# A minibinder along a strand of an Aspergillus BTB domain protein

The starting design is a 77-residue minibinder that lays a β-strand beside a strand of its target, a BTB domain-containing protein from Aspergillus.

Target: MESPSEAPSDDQVLLQLSDRQFITSKSTLSQKSTLFEALFSTRWNSQRPDGSYFIDADPNLFEHILRYCRRGIFPLFYDRACGHNYSLYLQLLQEARYFGIDGLQEWLEQEKYLQAVKIVRSVKVIDTHKAEALETRLANAEEQYFPNWGTRQVFVCPHGLGRHRG

Starting design: RPPLPDDTFDADGYRFEIRDRDVYVYRNGELIQVLRDVEVTTERLDGDDYKDTIEWVVRDGNRLVIVNIEILVNRIQ

Modelled complex:
């Protein structure tokens, strides 16, 4: 139900956050959020004349709240250039606390998003004199190439660009 | 192309500093090489998970220094 001309079903709910409206199910929210569990179990307040519930919260952060409630998806605010957006994690933590979403709150408080990015470094040092001599003897002039070593430092003496004298 | 993840680490007497898409290589505090425009290989995994592999090779006299960095980005259950 996306049309405002029809009332939502018993389990369907319309939430108004600032100028944005979210349509989801009461059971989805109640399963993960103590705030929504309480809100939907009482009939004494909150619902607007148009059938929506007003929620005083940031709609951009709520997208992540709703994604978690729907599928248990944790947000990963990670950019290759800038790394983790810690400010955004802290803002979402405040929202998770407000909505009473224990699983998301604990994940954020324990900074488990740091485990989502694992860096493994391997450094090998090879003596080229020993390696070349051994390789030549065993390989019987077999060719060895290092294709796709990231940026390979392949020294090519391009006669078209100039000559090396040294 | 996007920049590499900023990273600085030491190994086997070498220090590697990644800046933008370049790697600055130091030996005993002395800059010995700058590797320009280092390539990132990306392997897509399940869903939105992925693994970036960054590799480079440095020749320092009779030594061949091979560096491999794997950056695994995945969701935590």
């Amino acid at each position: 139900m996306e049309s405002p001309s029809e009332a939502p079903s018993d389990d369907q709910v319309l939430l108004q956050l600032s100028d944005r409206q979210f349509i989801t199910s009461k059971s989805t929210l109640s399963q993960k959020s103590t705030l929504f569990e309480a809100l939907f179990s009482t009939r004494w307040n909150s619902q607007r004349p148009d059938g929506s519930y007003f929620i005083d919260a940031d709609p951009n952060l709520f997208e992540h709240i709703l994604r978690y409630c729907r599928r248990g998806i944790f947000p990963l605010f990670y950019d290759r250039a800038c790394g983790h957006n810690y400010s955004l994690y802290l803002q979402l933590l405040q929202e998770a606390r407000y909505f009473g979403i224990d699983g998301l709150q604990e994940w954020l408080e324990q900074e488990k998003y740091l485990q989502a990015v694992k860096i493994v470094r391997s450094v090998k040092v090879i003596d080229t004199h020993k390696a070349e001599a051994l390789e030549t003897r065993l390989a019987n002039a077999e060719e060895q190439y290092f294709p796709n070593w990231g940026t390979r430092q392949v020294f090519v003496c391009p006669h078209g660009l100039g000559r090396h004298r040294g | 192309r996007p920049p590499l993840p900023d990273d600085t680490f030491d190994a086997d007497g070498y220090r590697f500093e990644i800046r933008d898409r370049d790697v600055y290589v130091y030996r005993n505090g002395e800059l010995i090489q700058v590797l320009r425009d280092v390539e990132v290989t990306t392997e897509r995994l399940d869903g939105d998970d992925y693994k970036d592999t960054i590799e480079w090779v440095v020749r320092d006299g009779n030594r061949l220094v091979i560096v491999n960095i794997e950056i695994l980005v995945n969701r935590i259950q």

All structures here are computed, and every statement about binding comes from a prediction rather than a measurement.

Binder residues 62 to 74 run antiparallel to target residues T128 to A116. The even-numbered binder positions make backbone hydrogen bonds, while the odd-numbered side chains between them rest on target V125, V123, R121, I119 and V117. Binder D7 and D52 form salt bridges with target R121 and R80, respectively. Each trial alters the parent sequence, the best design so far, and is compared with it. Substitutions always refer to the binder.

## The paired strand

Trial 1 makes V65->E, replacing a valine that lies against target V125. The variant is predicted to bind far worse, and no reliable bound arrangement emerges. A charge probably cannot shed its water cheaply at this nonpolar contact.

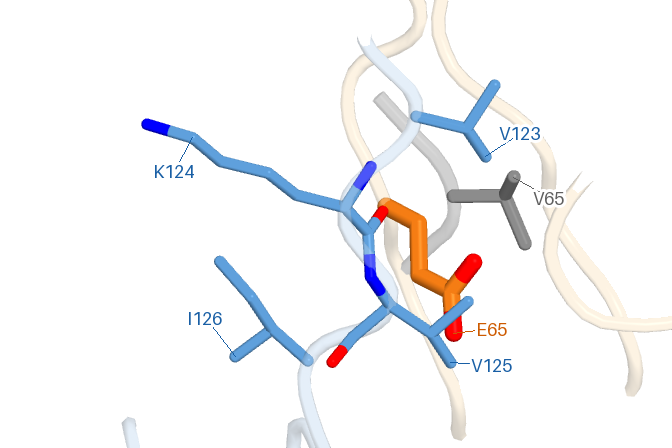
V65->E on the parent's pose near target V123 to I126, with the old side chain gray, the new one orange and target residues blue. Here and below, any dashes link polar atoms that lie close in one sampled model; the discussion ignores those that don't recur across predictions.

Trial 2 combines V65->E with N68->E, E70->H and N74->R, at positions whose backbones bond to target S122, V120 and A116. The calculation strongly disfavors the set and cannot place the binder with confidence. V65->E does this alone, so little is learned about the others.

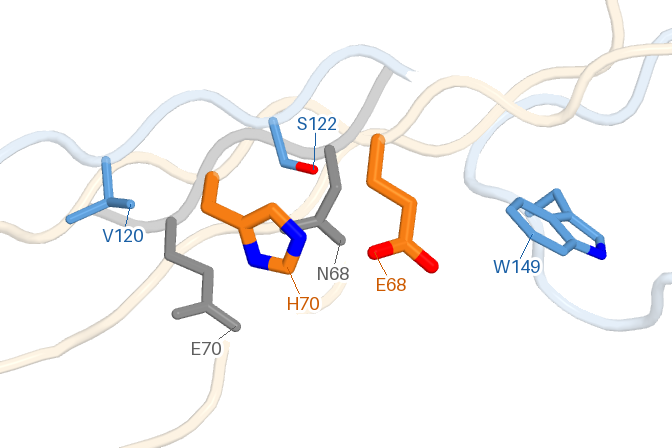
N68->E and E70->H on the parent's pose, near target V120, S122 and W149.

Trial 3 introduces T42->Y, L64->W, V67->Y and I69->L. T42 grazes target R80, L64 pairs with target I126, and V67 and I69 cover target V123 and R121. The modelled interface deteriorates. The binder docks differently: position 64 loses its backbone pairing, and Y67 meets target V125 instead. The aromatic rings may be too bulky for the original arrangement.

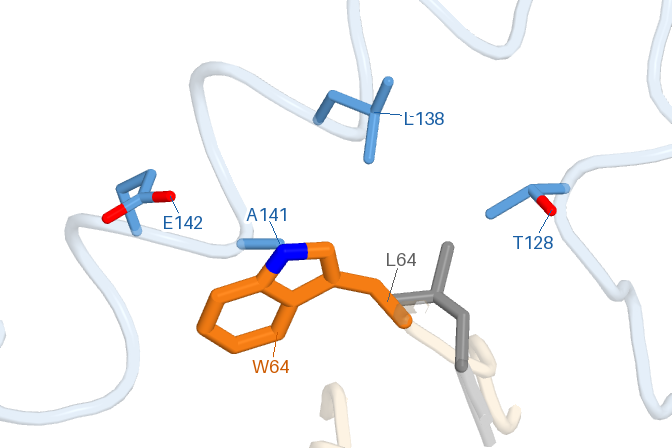
L64->W in the variant's pose, near target T128, L138, A141 and E142.

Trial 4 tests E55->D, V57->G, I66->F and V67->I. The first three positions touch target W149, I66 also meets target K124 and I126, and V67 covers target V123. The set is predicted to be tolerated, without gain. Those W149 contacts disappear while the pairing with K124 survives, suggesting that W149 is dispensable.

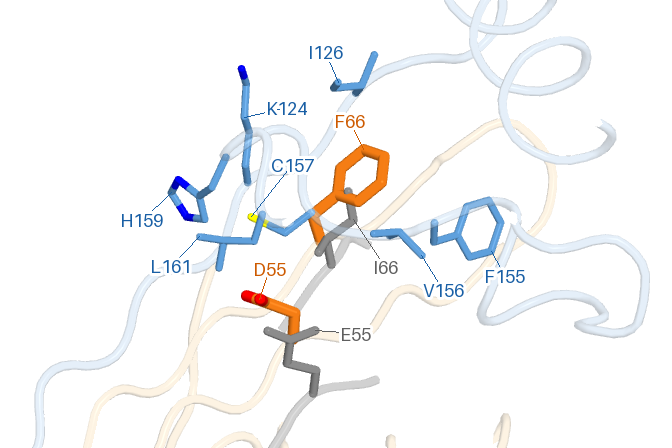
I66->F and E55->D near target K124, I126, F155 and L161.

## The strand's outer face and neighboring contacts

Trial 5 makes L72->E, where the backbone bonds to target K118. This variant is predicted to bind better and becomes the parent sequence. The binder settles a little differently but keeps that bond. No salt bridge appears, so the contacts do not explain the gain; the site may simply suit a polar side chain.

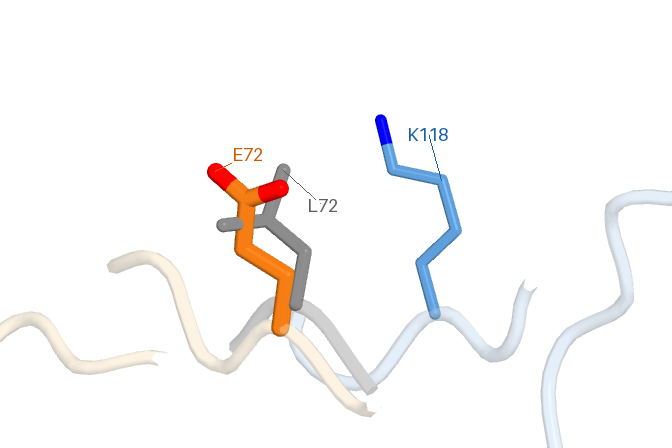
L72->E in the variant's pose, beside target K118.

Trial 6 brings T8->I, D12->A, L64->E and N74->E. T8 has no lasting target contact, D12 touches target V125, and L64 and N74 pair with target I126 and A116. Predicted binding is about the same. A12 only brushes the target, but both glutamates keep their hydrogen bonds, as expected of contacts made through the backbone.

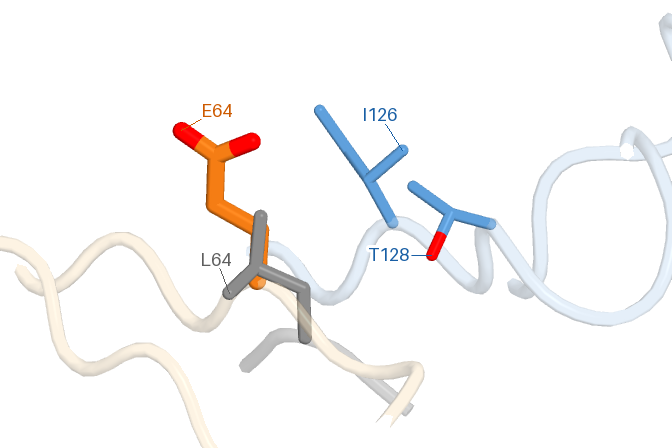
L64->E near target I126 and T128.

Trial 7 reverses the charge opposite target K118 with E72->R. The substitution is computed to be neutral, and the parent sequence keeps E72. The backbone bond persists. Since either charge serves, attraction to the target lysine is an unlikely explanation for trial 5.

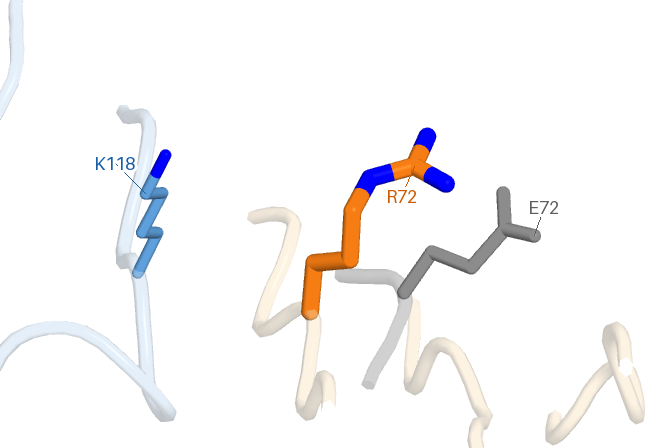
E72->R beside target K118.

Trial 8 applies P2->Y, L64->W, V65->D and N68->Y. P2 skims target R80, while the others meet target I126, V125 and S122, respectively. The combination is predicted to be severely damaging, leaving no dependable model of the complex. An acid at 65 is again the main suspect, though L64->W also featured in trial 3.

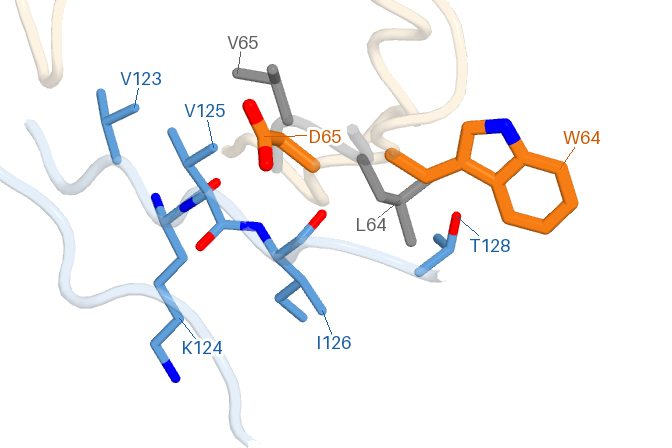
L64->W and V65->D on the parent's pose, near target V123 to I126 and T128.

Trial 9 lengthens the loop residue touching target V125 with D12->E. The calculation shows no clear preference, and the parent sequence stands. E12 also reaches target V123, but this extra contact appears to add little.

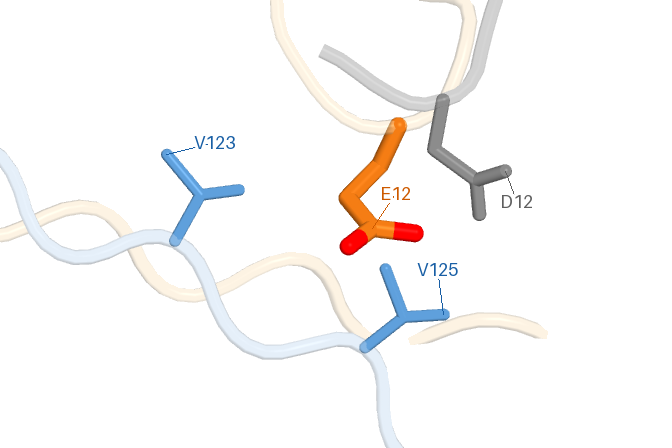
D12->E in the variant's pose, near target V123 and V125.

Trial 10 tries R19->E, L64->V, I71->V and E72->D. R19 lies outside the interface, I71 rests on target I119, and the other two pair with target I126 and K118. The set is predicted to be tolerated but no better. These contacts survive the shorter side chains, and binder D6 and N62 now reach target W149 and H129. Valine probably preserves enough nonpolar surface at 71.

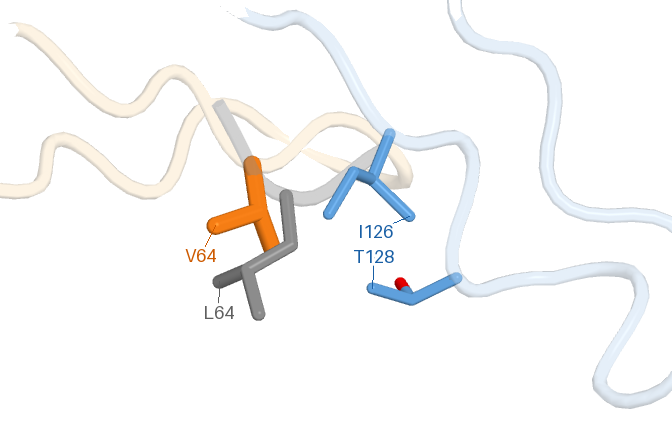
L64->V near target I126 and T128.

Trial 11 combines D7->R, D10->S, V67->I and N68->R. D7 forms the salt bridge with target R121, D10 makes no regular contact, and V67 and N68 meet target V123 and S122. The variant is predicted to bind worse. R7 bonds to the backbone of target R80 instead, and binder P3 leaves target A81. Losing the salt bridge is a plausible cause, although it is not tested alone.

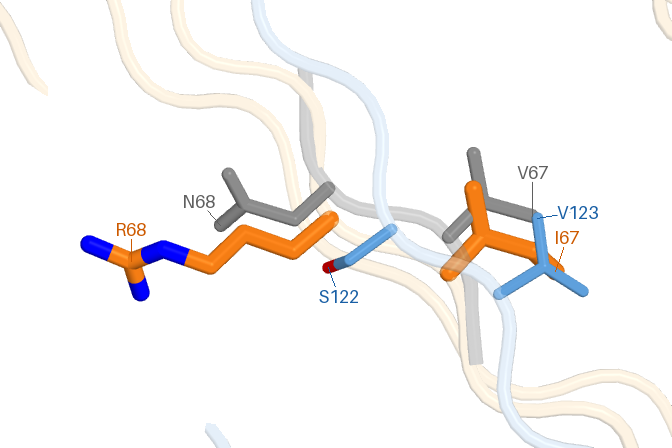
N68->R and V67->I in the variant's pose, near target S122 and V123.

## The ends of the strand and adjoining loops

Trial 12 makes D6->N, E70->K, E72->R and I76->P. D6 has no consistent contact, E70 and E72 pair with target V120 and K118, and I76 touches target Q115 and A116. The modelled interface improves, and all four substitutions enter the parent sequence. P76 nestles against target F74, L76, W107 and A116, N6 brushes target W149, and binder N62 bonds to target H129. Proline's compact ring may suit this hydrophobic patch, but its share of the gain is not isolated.

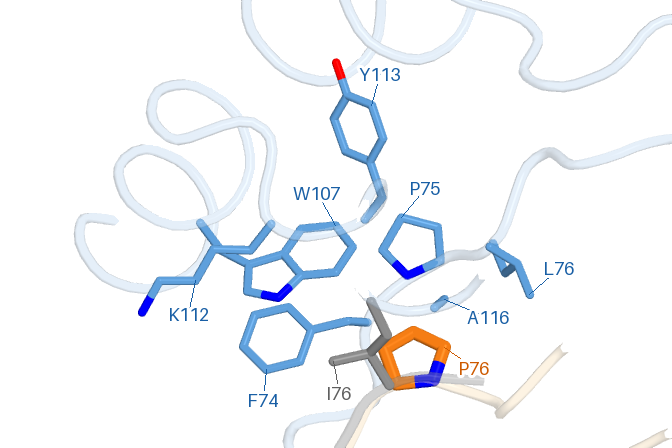
I76->P among target F74, P75, L76, W107 and A116.

Trial 13 introduces D12->Y, T42->Q, V65->E and R72->H. D12 and V65 touch target V125, T42 grazes target R80, and R72 pairs with target K118. The set is computed to be highly unfavorable, and the binder's placement becomes uncertain. As in trial 1, a charge against target V125 is probably sufficient explanation.

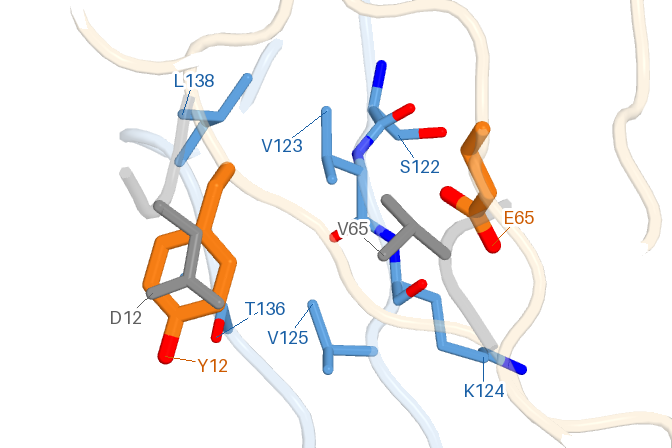
D12->Y and V65->E on the parent's pose, near target V123, V125 and L138.

Trial 14 tests V34->I, Y50->I, K70->H and N74->E. V34 is away from the contact surface, Y50 leans on target R80, and K70 and N74 pair with target V120 and A116. Predicted binding is much worse. E74 gains a salt bridge with target K118, yet I50 no longer holds target R80 and binder N62 loses target H129. Aromatic rings stack well against arginine, so removing the tyrosine may be costly; H70 could also contribute.

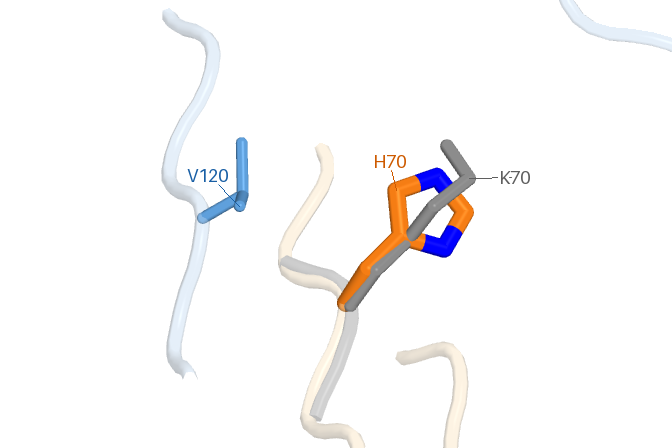
K70->H in the variant's pose, beside target V120.

Trial 15 applies N6->D, V67->N, R72->L and P76->I. These positions meet target W149, V123, K118 and the W107 patch, respectively. The modelled interface deteriorates sharply. D6 loses contact, I76 retains only target A116, and polar N67 sits against nonpolar target V123. The diminished packing, the polar mismatch and the return of L72 could all play a part.

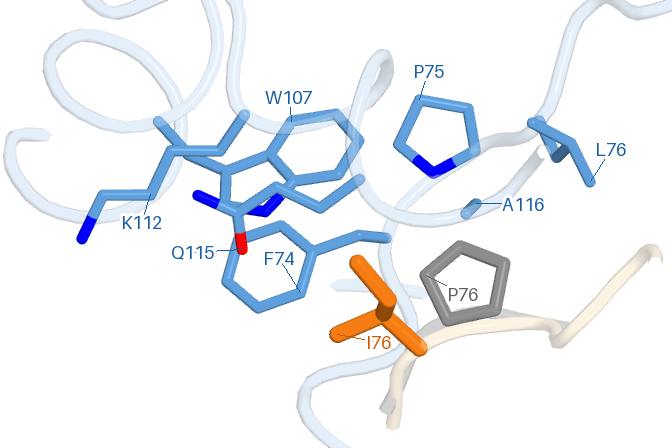
P76->I near target F74, L76, W107 and A116.

Trial 16 returns to D12->E, beside target V125, in the current parent sequence. Predicted binding is essentially unchanged, so D12 stays. E12 keeps that contact and adds target A139, again suggesting that extra reach here matters little.

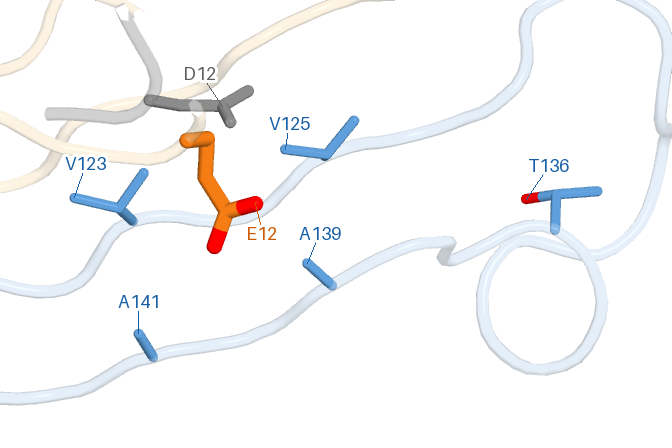
D12->E near target V123, V125 and A139.

Trial 17 combines D12->E, V40->L, W56->Y and V65->I. D12 and V65 touch target V125, while V40 and W56 have no stable target contact. The set is predicted to be advantageous and is kept. E12 and I65 stay on target V125, and L40 brushes target R80. With a small repositioning, binder N6 forms a backbone bond with target R80 and binder F9 reaches target V123, while binder P2 and N62 release target R80 and H129. D12->E alone was neutral, so the gain probably involves the others, perhaps the larger nonpolar surface of I65.

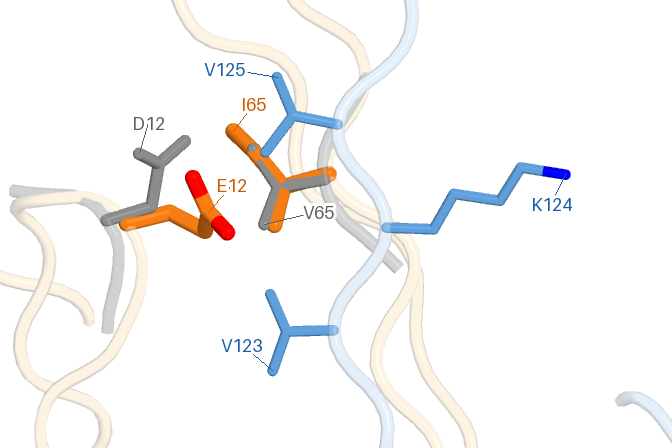
D12->E and V65->I in the variant's pose, near target V123, K124 and V125.

## What this target wants

The best design comes from trial 17 and is predicted to bind far better than the start, with a confidently modelled interface. It carries D6->N, D12->E, V40->L, W56->Y, V65->I, E70->K, L72->R and I76->P.

Final design: RPPLPNDTFDAEGYRFEIRDRDVYVYRNGELIQVLRDVELTTERLDGDDYKDTIEYVVRDGNRLIIVNIKIRVNRPQ

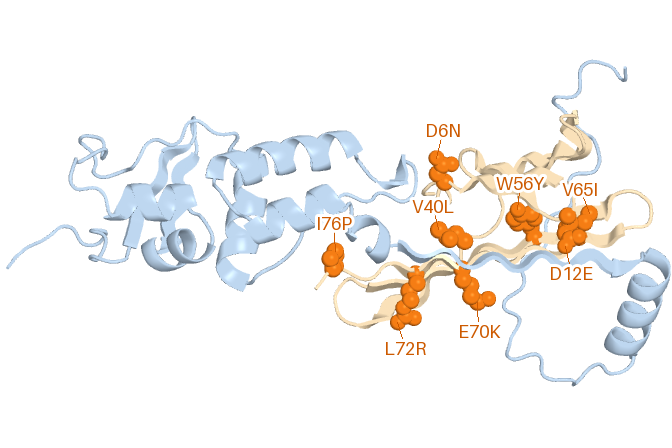
The final complex, with the target pale blue, the binder pale orange and side chains that differ from the start as orange spheres.

The predictions favor a binder strand paired along target A116 to T128, with β-branched, nonpolar side chains at binder positions 65, 67, 69, 71 and 73. The evidence is clearest at 65, where valine or isoleucine suits target V125 and every variant bearing an acid is strongly disfavored. The backbone-bonded positions are more permissive, and at 72 either glutamate or arginine is preferred to leucine.

Evidence from combined substitutions also favors proline at 76 against the target's F74, L76 and W107 patch, an acid at 7 for target R121, and tyrosine at 50 for target R80. The calculations argue most firmly against an acidic side chain at 65 and, more tentatively, against tryptophan at 64 and tyrosine or asparagine at 67.